Researcher: The target is a YlxR domain-containing protein from Desulfobulbales.

Target sequence: MEPIRTCVACGRKGEKSALQRFVWGEDSPIRDTDGCAPGRGAYCCRDERCLERFAGQRKKWKRVFRL

Starting nanobody, numbered sequentially along the chain: EVQLQASGGGLVQAGGSLRLSCAASGRIGRLVVSAWFRQAPGKEREFVTAIRWSDGSTSYTDSVKGRFTISRDNAKNTVYLEMNSLKPEDTAVYYCATYILQPLSTPGRYELNIYWGQGTQVTVSS

Computed backbone of the complex, before any changes:
């Protein structure tokens, strides 16, 4: 049974593998392709609306990644 | 594979103007957000400005408001930074970044990737 994570864009829950994981890079989120990058992860549904919304929420990234 | 090509930097006197370009090429999905960052010698890279491709909405760091303008050209997949009233403090390597949606094999599923251009040097002499 996989861990459950919450999409930062829409608030829906899903299995970790069903969501795209991002970690904080130097000054922006970066994709964590393998799911193994260290640090706090943010998870997002793999649909257009959620991903577009996440990419456009720069003002909220400090809160999302606990910066 | 996607590549971003940044260009338009150069040497200019204080008060002058420059226009930077950042063109996306390759296997381009849908462009979502483009941004400019800059890094002065000995400093951390900092956010300058961003634009949302869907509606053209923009944001700017305080130190450039009123002097810099970001814009985009949907037909050319290119984002621009017009820099006016340049100051020596604006001297830096400027980097463009673009968030791009790429479709996955499964219909209706996507991934979001960020791509970075190589930097272009802007030098403002006093």
């Amino acid at each position: 049974m996989e861990p459950i994570r919450t999409c930062v864009a829409c608030g829906r829950k899903g299995e970790k593998s069903a969501l795209q994981r991002f970690v904080w890079g130097e000054d922006s989120p970066i994709r964590d392709t393998d799911g193994c990058a260290p640090g706090r992860g943010a998870y997002c549904c793999r649909d257009e609306r959620c991903l577009e919304r996440f990419a456009g929420q720069r003002k909220k990234w400090k809160r999302v990644f606990r910066l | 594979e996607v590549q971003l090509q940044a260009s338009g930097g150069g040497l200019v006197q204080a008060g002058g103007s420059l226009r930077l370009s950042c063109a996306a090429s390759g296997r381009i999905g849908r462009l979502v957000v483009s941004a400019w960052f800059r890094q002065a010698p000995g400093k951390e890279r900092e956010f300058v400005t961003a634009i949302r491709w869907s509606d053209g909405s923009t944001s700017y760091t305080d130190s450039v408001k009123g002097r810099f303008t970001i814009s985009r050209d949907n037909a050319k997949n290119t984002v621009y930074l017009e820099m006016n009233s340049l100051k020596p403090e604006d001297t830096a390597v400027y980097y463009c970044a673009t968030y791009i949606l790429q479709p996955l094999s499964t219909p209706g599923r996507y991934e979001l990737n960020i791509y970075w251009g190589q930097g272009t040097q802007v030098t403002v002499s006093s």

Modeller: All structures and binding changes here are computed predictions of each variant's interface, not measurements.

Researcher: The first step is L101M. Binder Leu101, in CDR3, rests against the target's helical Glu48 and Leu51. What happens to predicted binding?

Modeller: It likely stays put, so the starting design remains the parent, the design each edit is made on. Met101 keeps those contacts and also reaches target Glu52. A flexible hydrophobic side chain apparently serves as well as leucine.

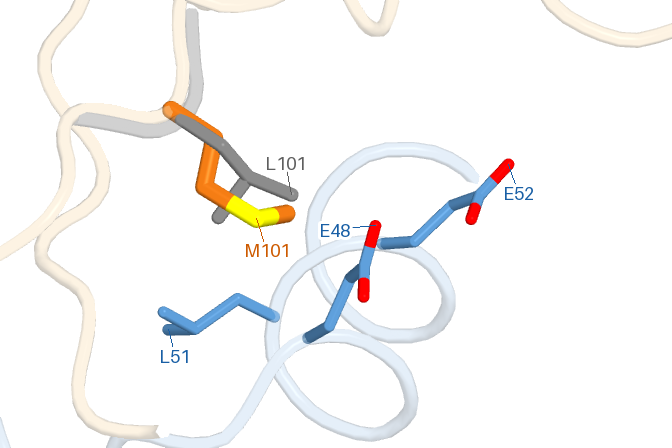
L101M beside target Glu48, Leu51 and Glu52, with the old side chain gray, the new one orange and target residues blue. Dashes in these pictures mark polar contacts in a single prediction; some don't hold up in repeat predictions, and the text doesn't count them.

Researcher: Binder Tyr110, in CDR3, forms a backbone-to-backbone hydrogen bond with target Arg46 and lies against Asp47 and Glu48. How does Y110V look for binding?

Modeller: Unremarkable, with predicted binding about unchanged, and the parent stays. Valine preserves these contacts, while binder Leu104 now touches target Arg46. The ring seems dispensable, perhaps because the hydrogen bond needs only the backbone.

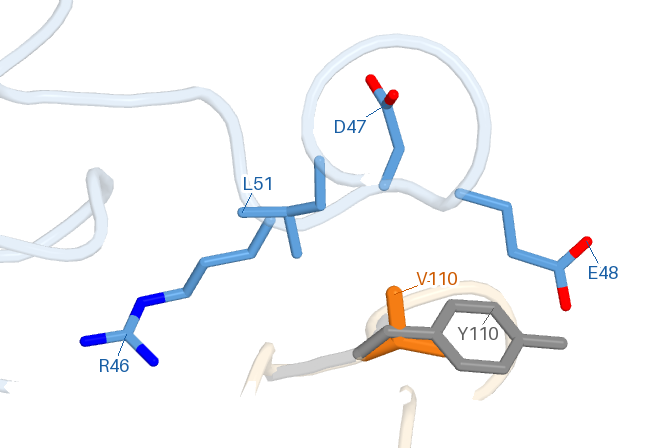
Y110V with target Arg46, Asp47, Glu48 and Leu51.

Researcher: Binder Leu112, also in CDR3, nestles against target Phe22, Leu51 and Ala55, with a backbone hydrogen bond to Gln20. Good or bad for binding: L112S?

Modeller: Very bad, by the prediction, and it is dropped. The nanobody adopts a different pose, with Ser112 hydrogen-bonded to target Asp34. Small, polar serine probably cannot fill the hydrophobic patch that leucine covers.

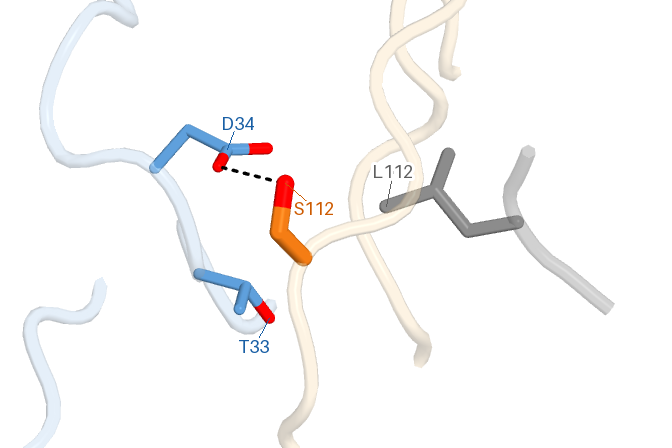
L112S in an overlay of the two binders, with target Thr33 and Asp34.

Researcher: Binder Tyr99, in CDR3, contacts the target's helical Ala55 and Trp61. What happens to binding in the Y99I variant?

Modeller: It likely falls sharply, so tyrosine stays. No reliable binding arrangement emerges. Isoleucine is hydrophobic too, which suggests that this spot needs tyrosine's reach, flat ring or hydroxyl.

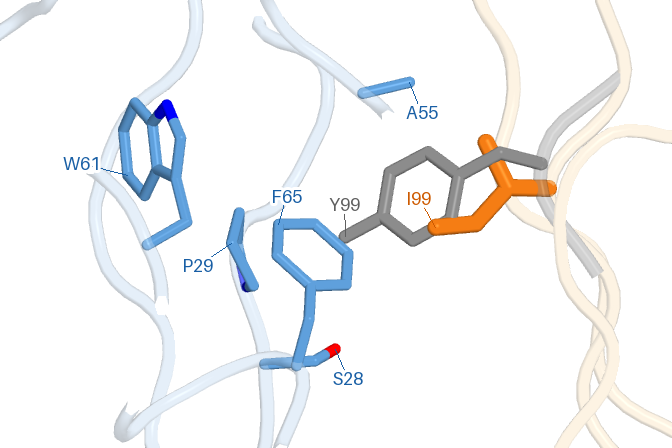
Y99I with target Ser28, Pro29, Ala55, Trp61 and Phe65.

Researcher: Back to binder Leu112, on target Phe22, Leu51 and Ala55. How does L112E look?

Modeller: Very poor; predicted binding deteriorates greatly, and the edit is discarded. The model cannot place the nanobody with confidence. Burying a carboxylate among nonpolar side chains would strip away its water without offering a compensating charge, a plausible cause.

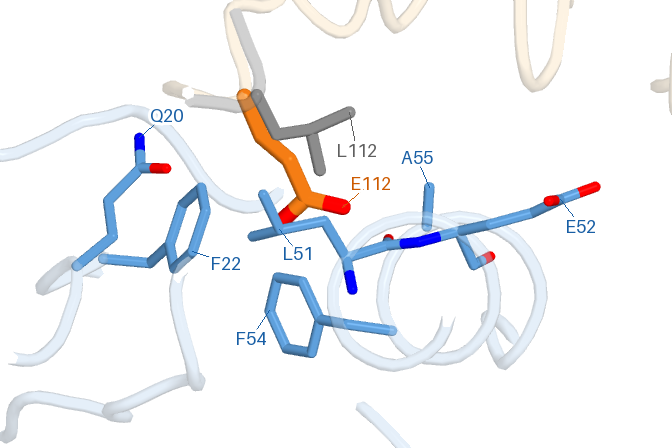
L112E in an overlay, with target Gln20, Phe22, Leu51, Glu52, Phe54 and Ala55.

Researcher: L112V puts a shorter hydrophobic side chain on that same patch. Good or bad?

Modeller: Bad for predicted binding, though less so than serine or glutamate, and leucine stays. Val112 retains the backbone bond to target Gln20 and touches Leu51, but no longer reaches Phe22 or Ala55. Binder Val33 also loses target Ala55. Together, these variants suggest the patch needs both nonpolar character and sufficient length.

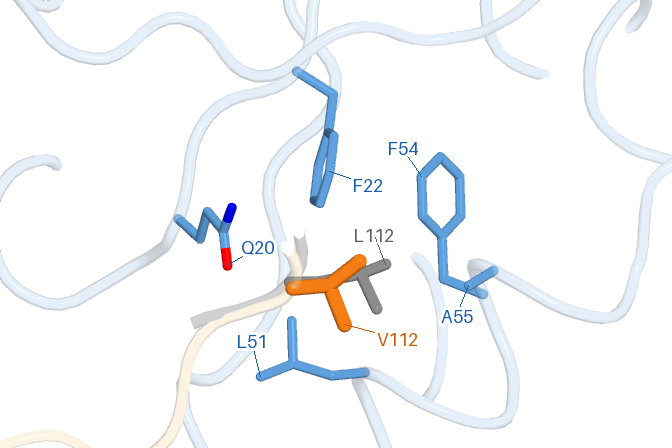
L112V with target Gln20, Phe22, Leu51, Phe54 and Ala55.

Researcher: L101R places a positive charge where binder Leu101 meets target Glu48 and Leu51. What happens to binding?

Modeller: It likely goes down, leaving the parent as it is. Arg101 forms a salt bridge with target Glu48 but gives up Leu51, and binder Arg30 loses its bridges to target Glu48 and Glu52. The new arginine may displace the existing one while sacrificing hydrophobic contact that leucine and methionine both provide.

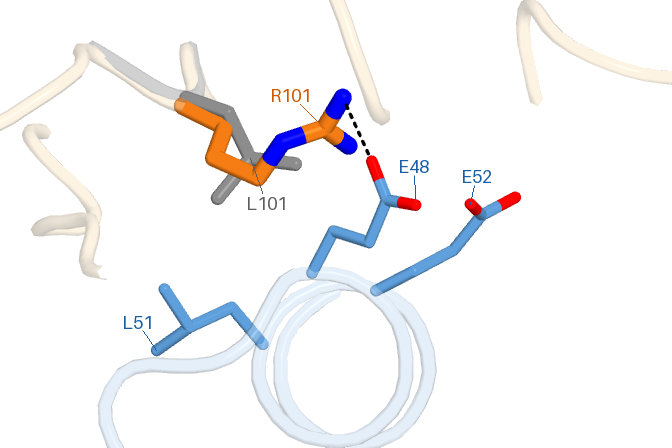
L101R with target Glu48, Leu51 and Glu52.

Researcher: Besides Leu101 on target Glu48 and Leu51, the binder's CDR3 has Asn113, which touches and hydrogen-bonds to Arg31 on a target strand. How does L101Y/N113E look?

Modeller: Very poor; predicted binding drops steeply, no dependable pose appears, and neither edit is kept. Tyrosine might crowd the helix, or glutamate might sit badly beside binder Glu111, which already pairs with target Arg31. Neither edit appears alone, so the cause is unresolved.

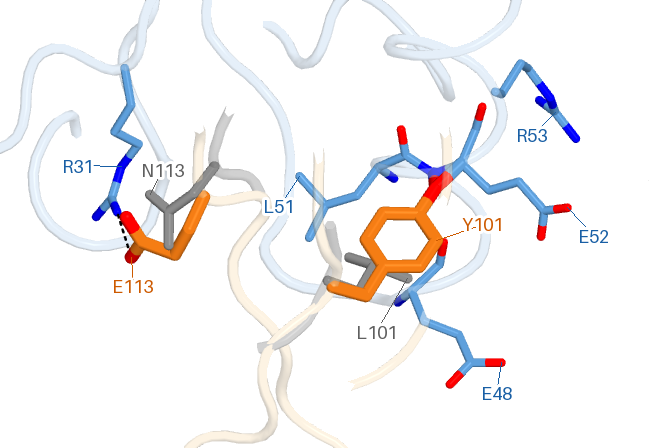
L101Y/N113E with target Arg31, Glu48, Leu51, Glu52 and Arg53.

Researcher: Binder Gln102, in CDR3, has no consistent contact with the target. Good or bad for binding: Q102E?

Modeller: Good, according to the prediction, and this variant becomes the parent. Glu102 has no lasting contact either, so contacts don't explain the gain. An effect on loop shape or overall charge is only a guess.

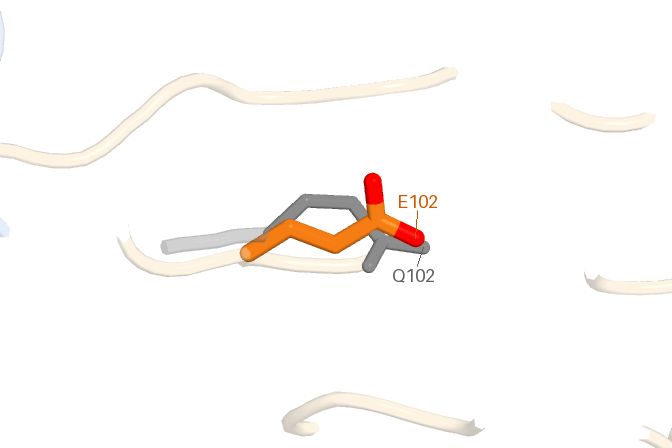
Q102E, with no target residue near enough to be drawn.

Researcher: Binder Val32, in CDR1, sits against target Glu52. What happens to binding in the V32Y variant?

Modeller: It likely plunges, and valine stays. The prediction settles on no clear pose. Tyrosine is much larger, so there may be too little room against the target's helix.

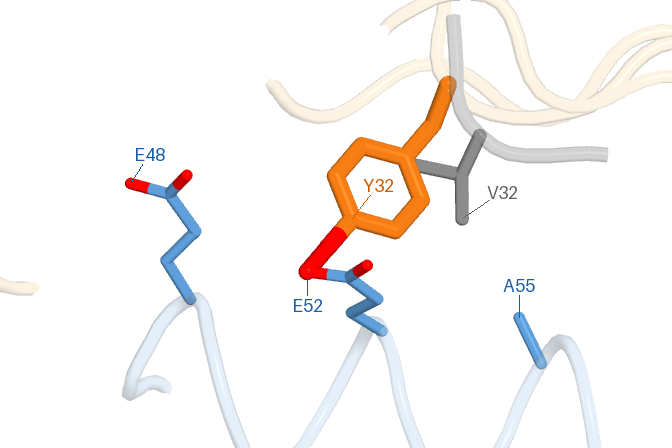
V32Y with target Glu48, Glu52 and Ala55.

Researcher: Binder Arg30, in CDR1, leans on target Glu48 and forms salt bridges with it and Glu52. How does R30M look?

Modeller: Very poor; expected binding is far weaker, with no trustworthy pose, so arginine stays. Methionine is long but uncharged, suggesting that this acidic helix face needs the positive charge. That also fits L101R, where losing these bridges accompanies a predicted decline.

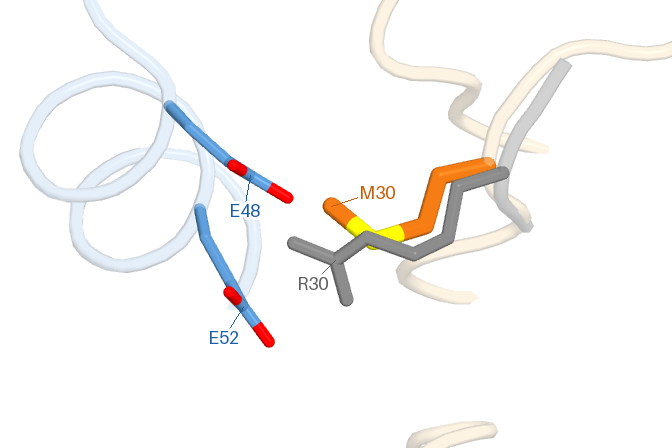
R30M in an overlay, with target Glu48 and Glu52.

Researcher: Binder Ala35, at the end of CDR1, makes no regular contact with the target. Good or bad: A35Y?

Modeller: Good for predicted binding, and it joins Q102E in the parent. Tyr35 hydrogen-bonds to the backbone of target Ala55 and lies against Arg58 and Trp61. It probably fills space that alanine leaves empty, with the ring supplying surface and the hydroxyl a polar anchor.

Other contacts shift too. Binder Ser54 gains a hydrogen bond to target Glu52, and framework Arg45 trades its packing on target Glu26 for packing and a salt bridge with Asp27. Binder Arg30 and Phe37 stop resting on target Glu48 and Ser28, respectively.

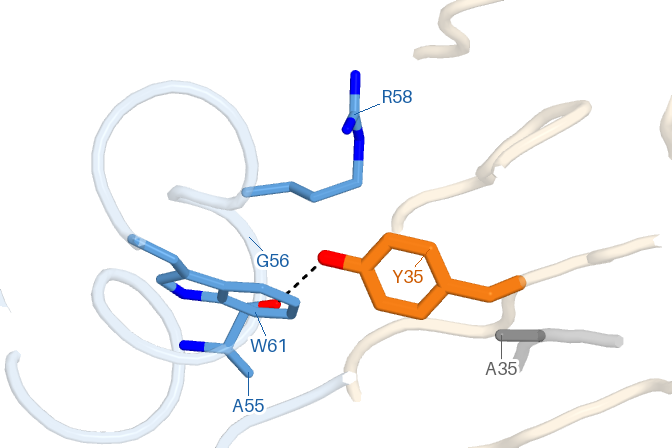
A35Y with target Ala55, Gly56, Arg58 and Trp61.

Researcher: In this parent, binder Tyr99 touches target Ala55 and Trp61 and hydrogen-bonds to Pro29's backbone. Binder Tyr110 keeps its contacts with target Arg46, Asp47 and Glu48, and hydrogen-bonds to Glu48 too. What happens to binding with Y99I/Y110E?

Modeller: It likely goes far down, without a convincing pose, and both edits are dropped. Y99I alone has a similar effect on the starting design, so it may suffice here. Glu110 could be repelled by target Asp47 and Glu48, but this step cannot show that.

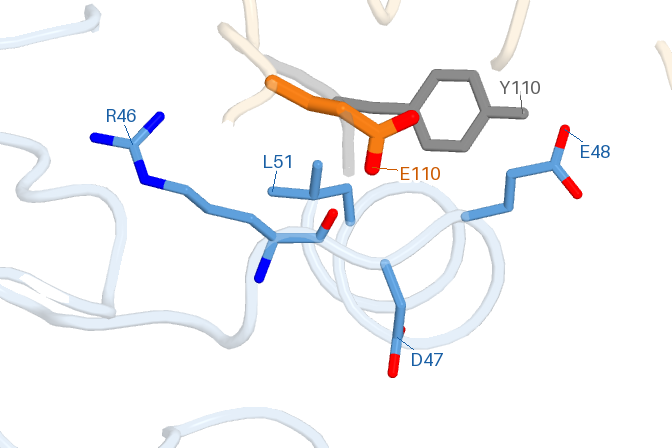
Y110E in an overlay, with target Arg46, Asp47, Glu48 and Leu51.

Researcher: Binder Arg52, in CDR2, forms a salt bridge with target Glu52. How does R52N look?

Modeller: Unremarkable, with predicted binding much the same, so the parent stands. Asn52 only grazes target Glu52. The lost bridge seems expendable, perhaps because binder Arg30 also pairs with that glutamate.

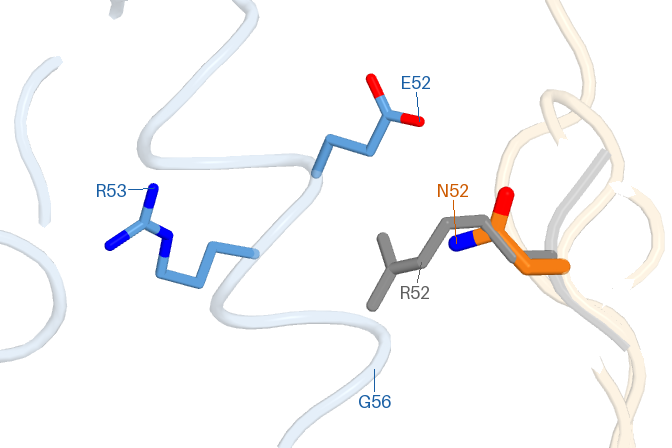
R52N with target Glu52, Arg53 and Gly56.

Researcher: Binder Leu104 and Arg109, both in CDR3, lie against Arg46 in a target loop. Good or bad: L104A/R109Q?

Modeller: Good, as predicted binding improves, and both edits enter the parent. Ala104 has no persistent contact, while Gln109 still rests on target Arg46. Binder Tyr110 gains a backbone hydrogen bond to target Gln20 but leaves Asp47, and binder Asn113 stops packing against target Arg31, keeping its hydrogen bond. Removing a positive charge beside target Arg46 may ease repulsion, and alanine may let the loop settle, but neither edit can be credited separately.

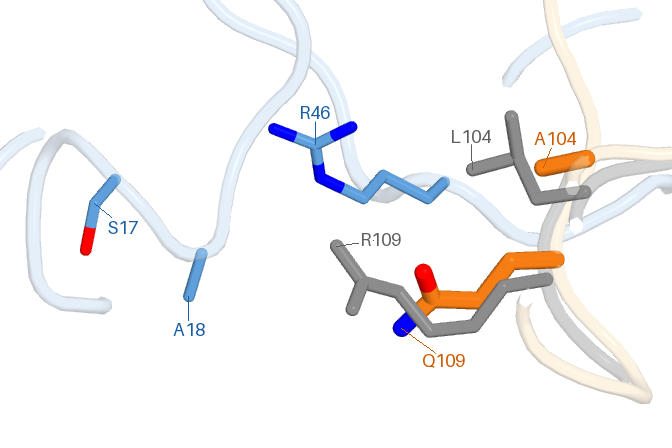
L104A/R109Q with target Ser17, Ala18 and Arg46.

Researcher: Binder Ser54, in CDR2, hydrogen-bonds to target Glu52. What happens to binding in the S54N variant?

Modeller: It likely stays put, and serine is retained. Asn54 makes the same bond, while binder Arg52 now touches target Gly56 and hydrogen-bonds to its backbone, without clear benefit. Either small hydrogen-bond donor seems adequate.

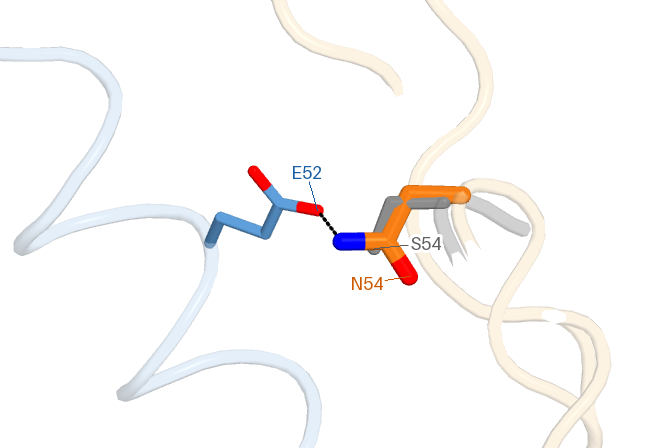
S54N with target Glu52.

Researcher: Which design comes out best overall?

Modeller: The one carrying A35Y/Q102E/L104A/R109Q. It has a confidently modelled interface and is predicted to bind far better than the start.

Its sequence: EVQLQASGGGLVQAGGSLRLSCAASGRIGRLVVSYWFRQAPGKEREFVTAIRWSDGSTSYTDSVKGRFTISRDNAKNTVYLEMNSLKPEDTAVYYCATYILEPASTPGQYELNIYWGQGTQVTVSS

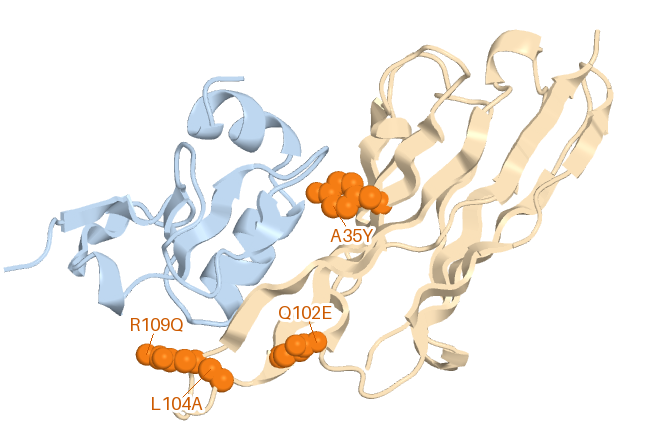
The whole final complex, with the target pale blue, the binder pale orange and side chains that differ from the start as orange spheres.

Researcher: What does this target want from a binder?

Modeller: The predictions favor a hydrophobic core with well-placed charge beside it. Binder Leu112 covers target Phe22, Leu51 and Ala55, while tyrosines at binder positions 35 and 99 meet target Trp61 and hydrogen-bond to the target's backbone. Binder Arg30 supplies positive charge to target Glu48 and Glu52. Nearby, the binder does well with compact valine at 32 and leucine or methionine at 101.

The predictions also favor Glu102, for unclear reasons, and Ala104 with Gln109 as a pair. Binder positions 52, 54 and 110 tolerate asparagine, asparagine and valine, respectively, so those side chains seem less critical.

On this evidence, avoid a shorter, polar or charged side chain at binder position 112, losing tyrosine at 99, neutralizing Arg30, a bulky ring at 32, and a competing arginine at 101.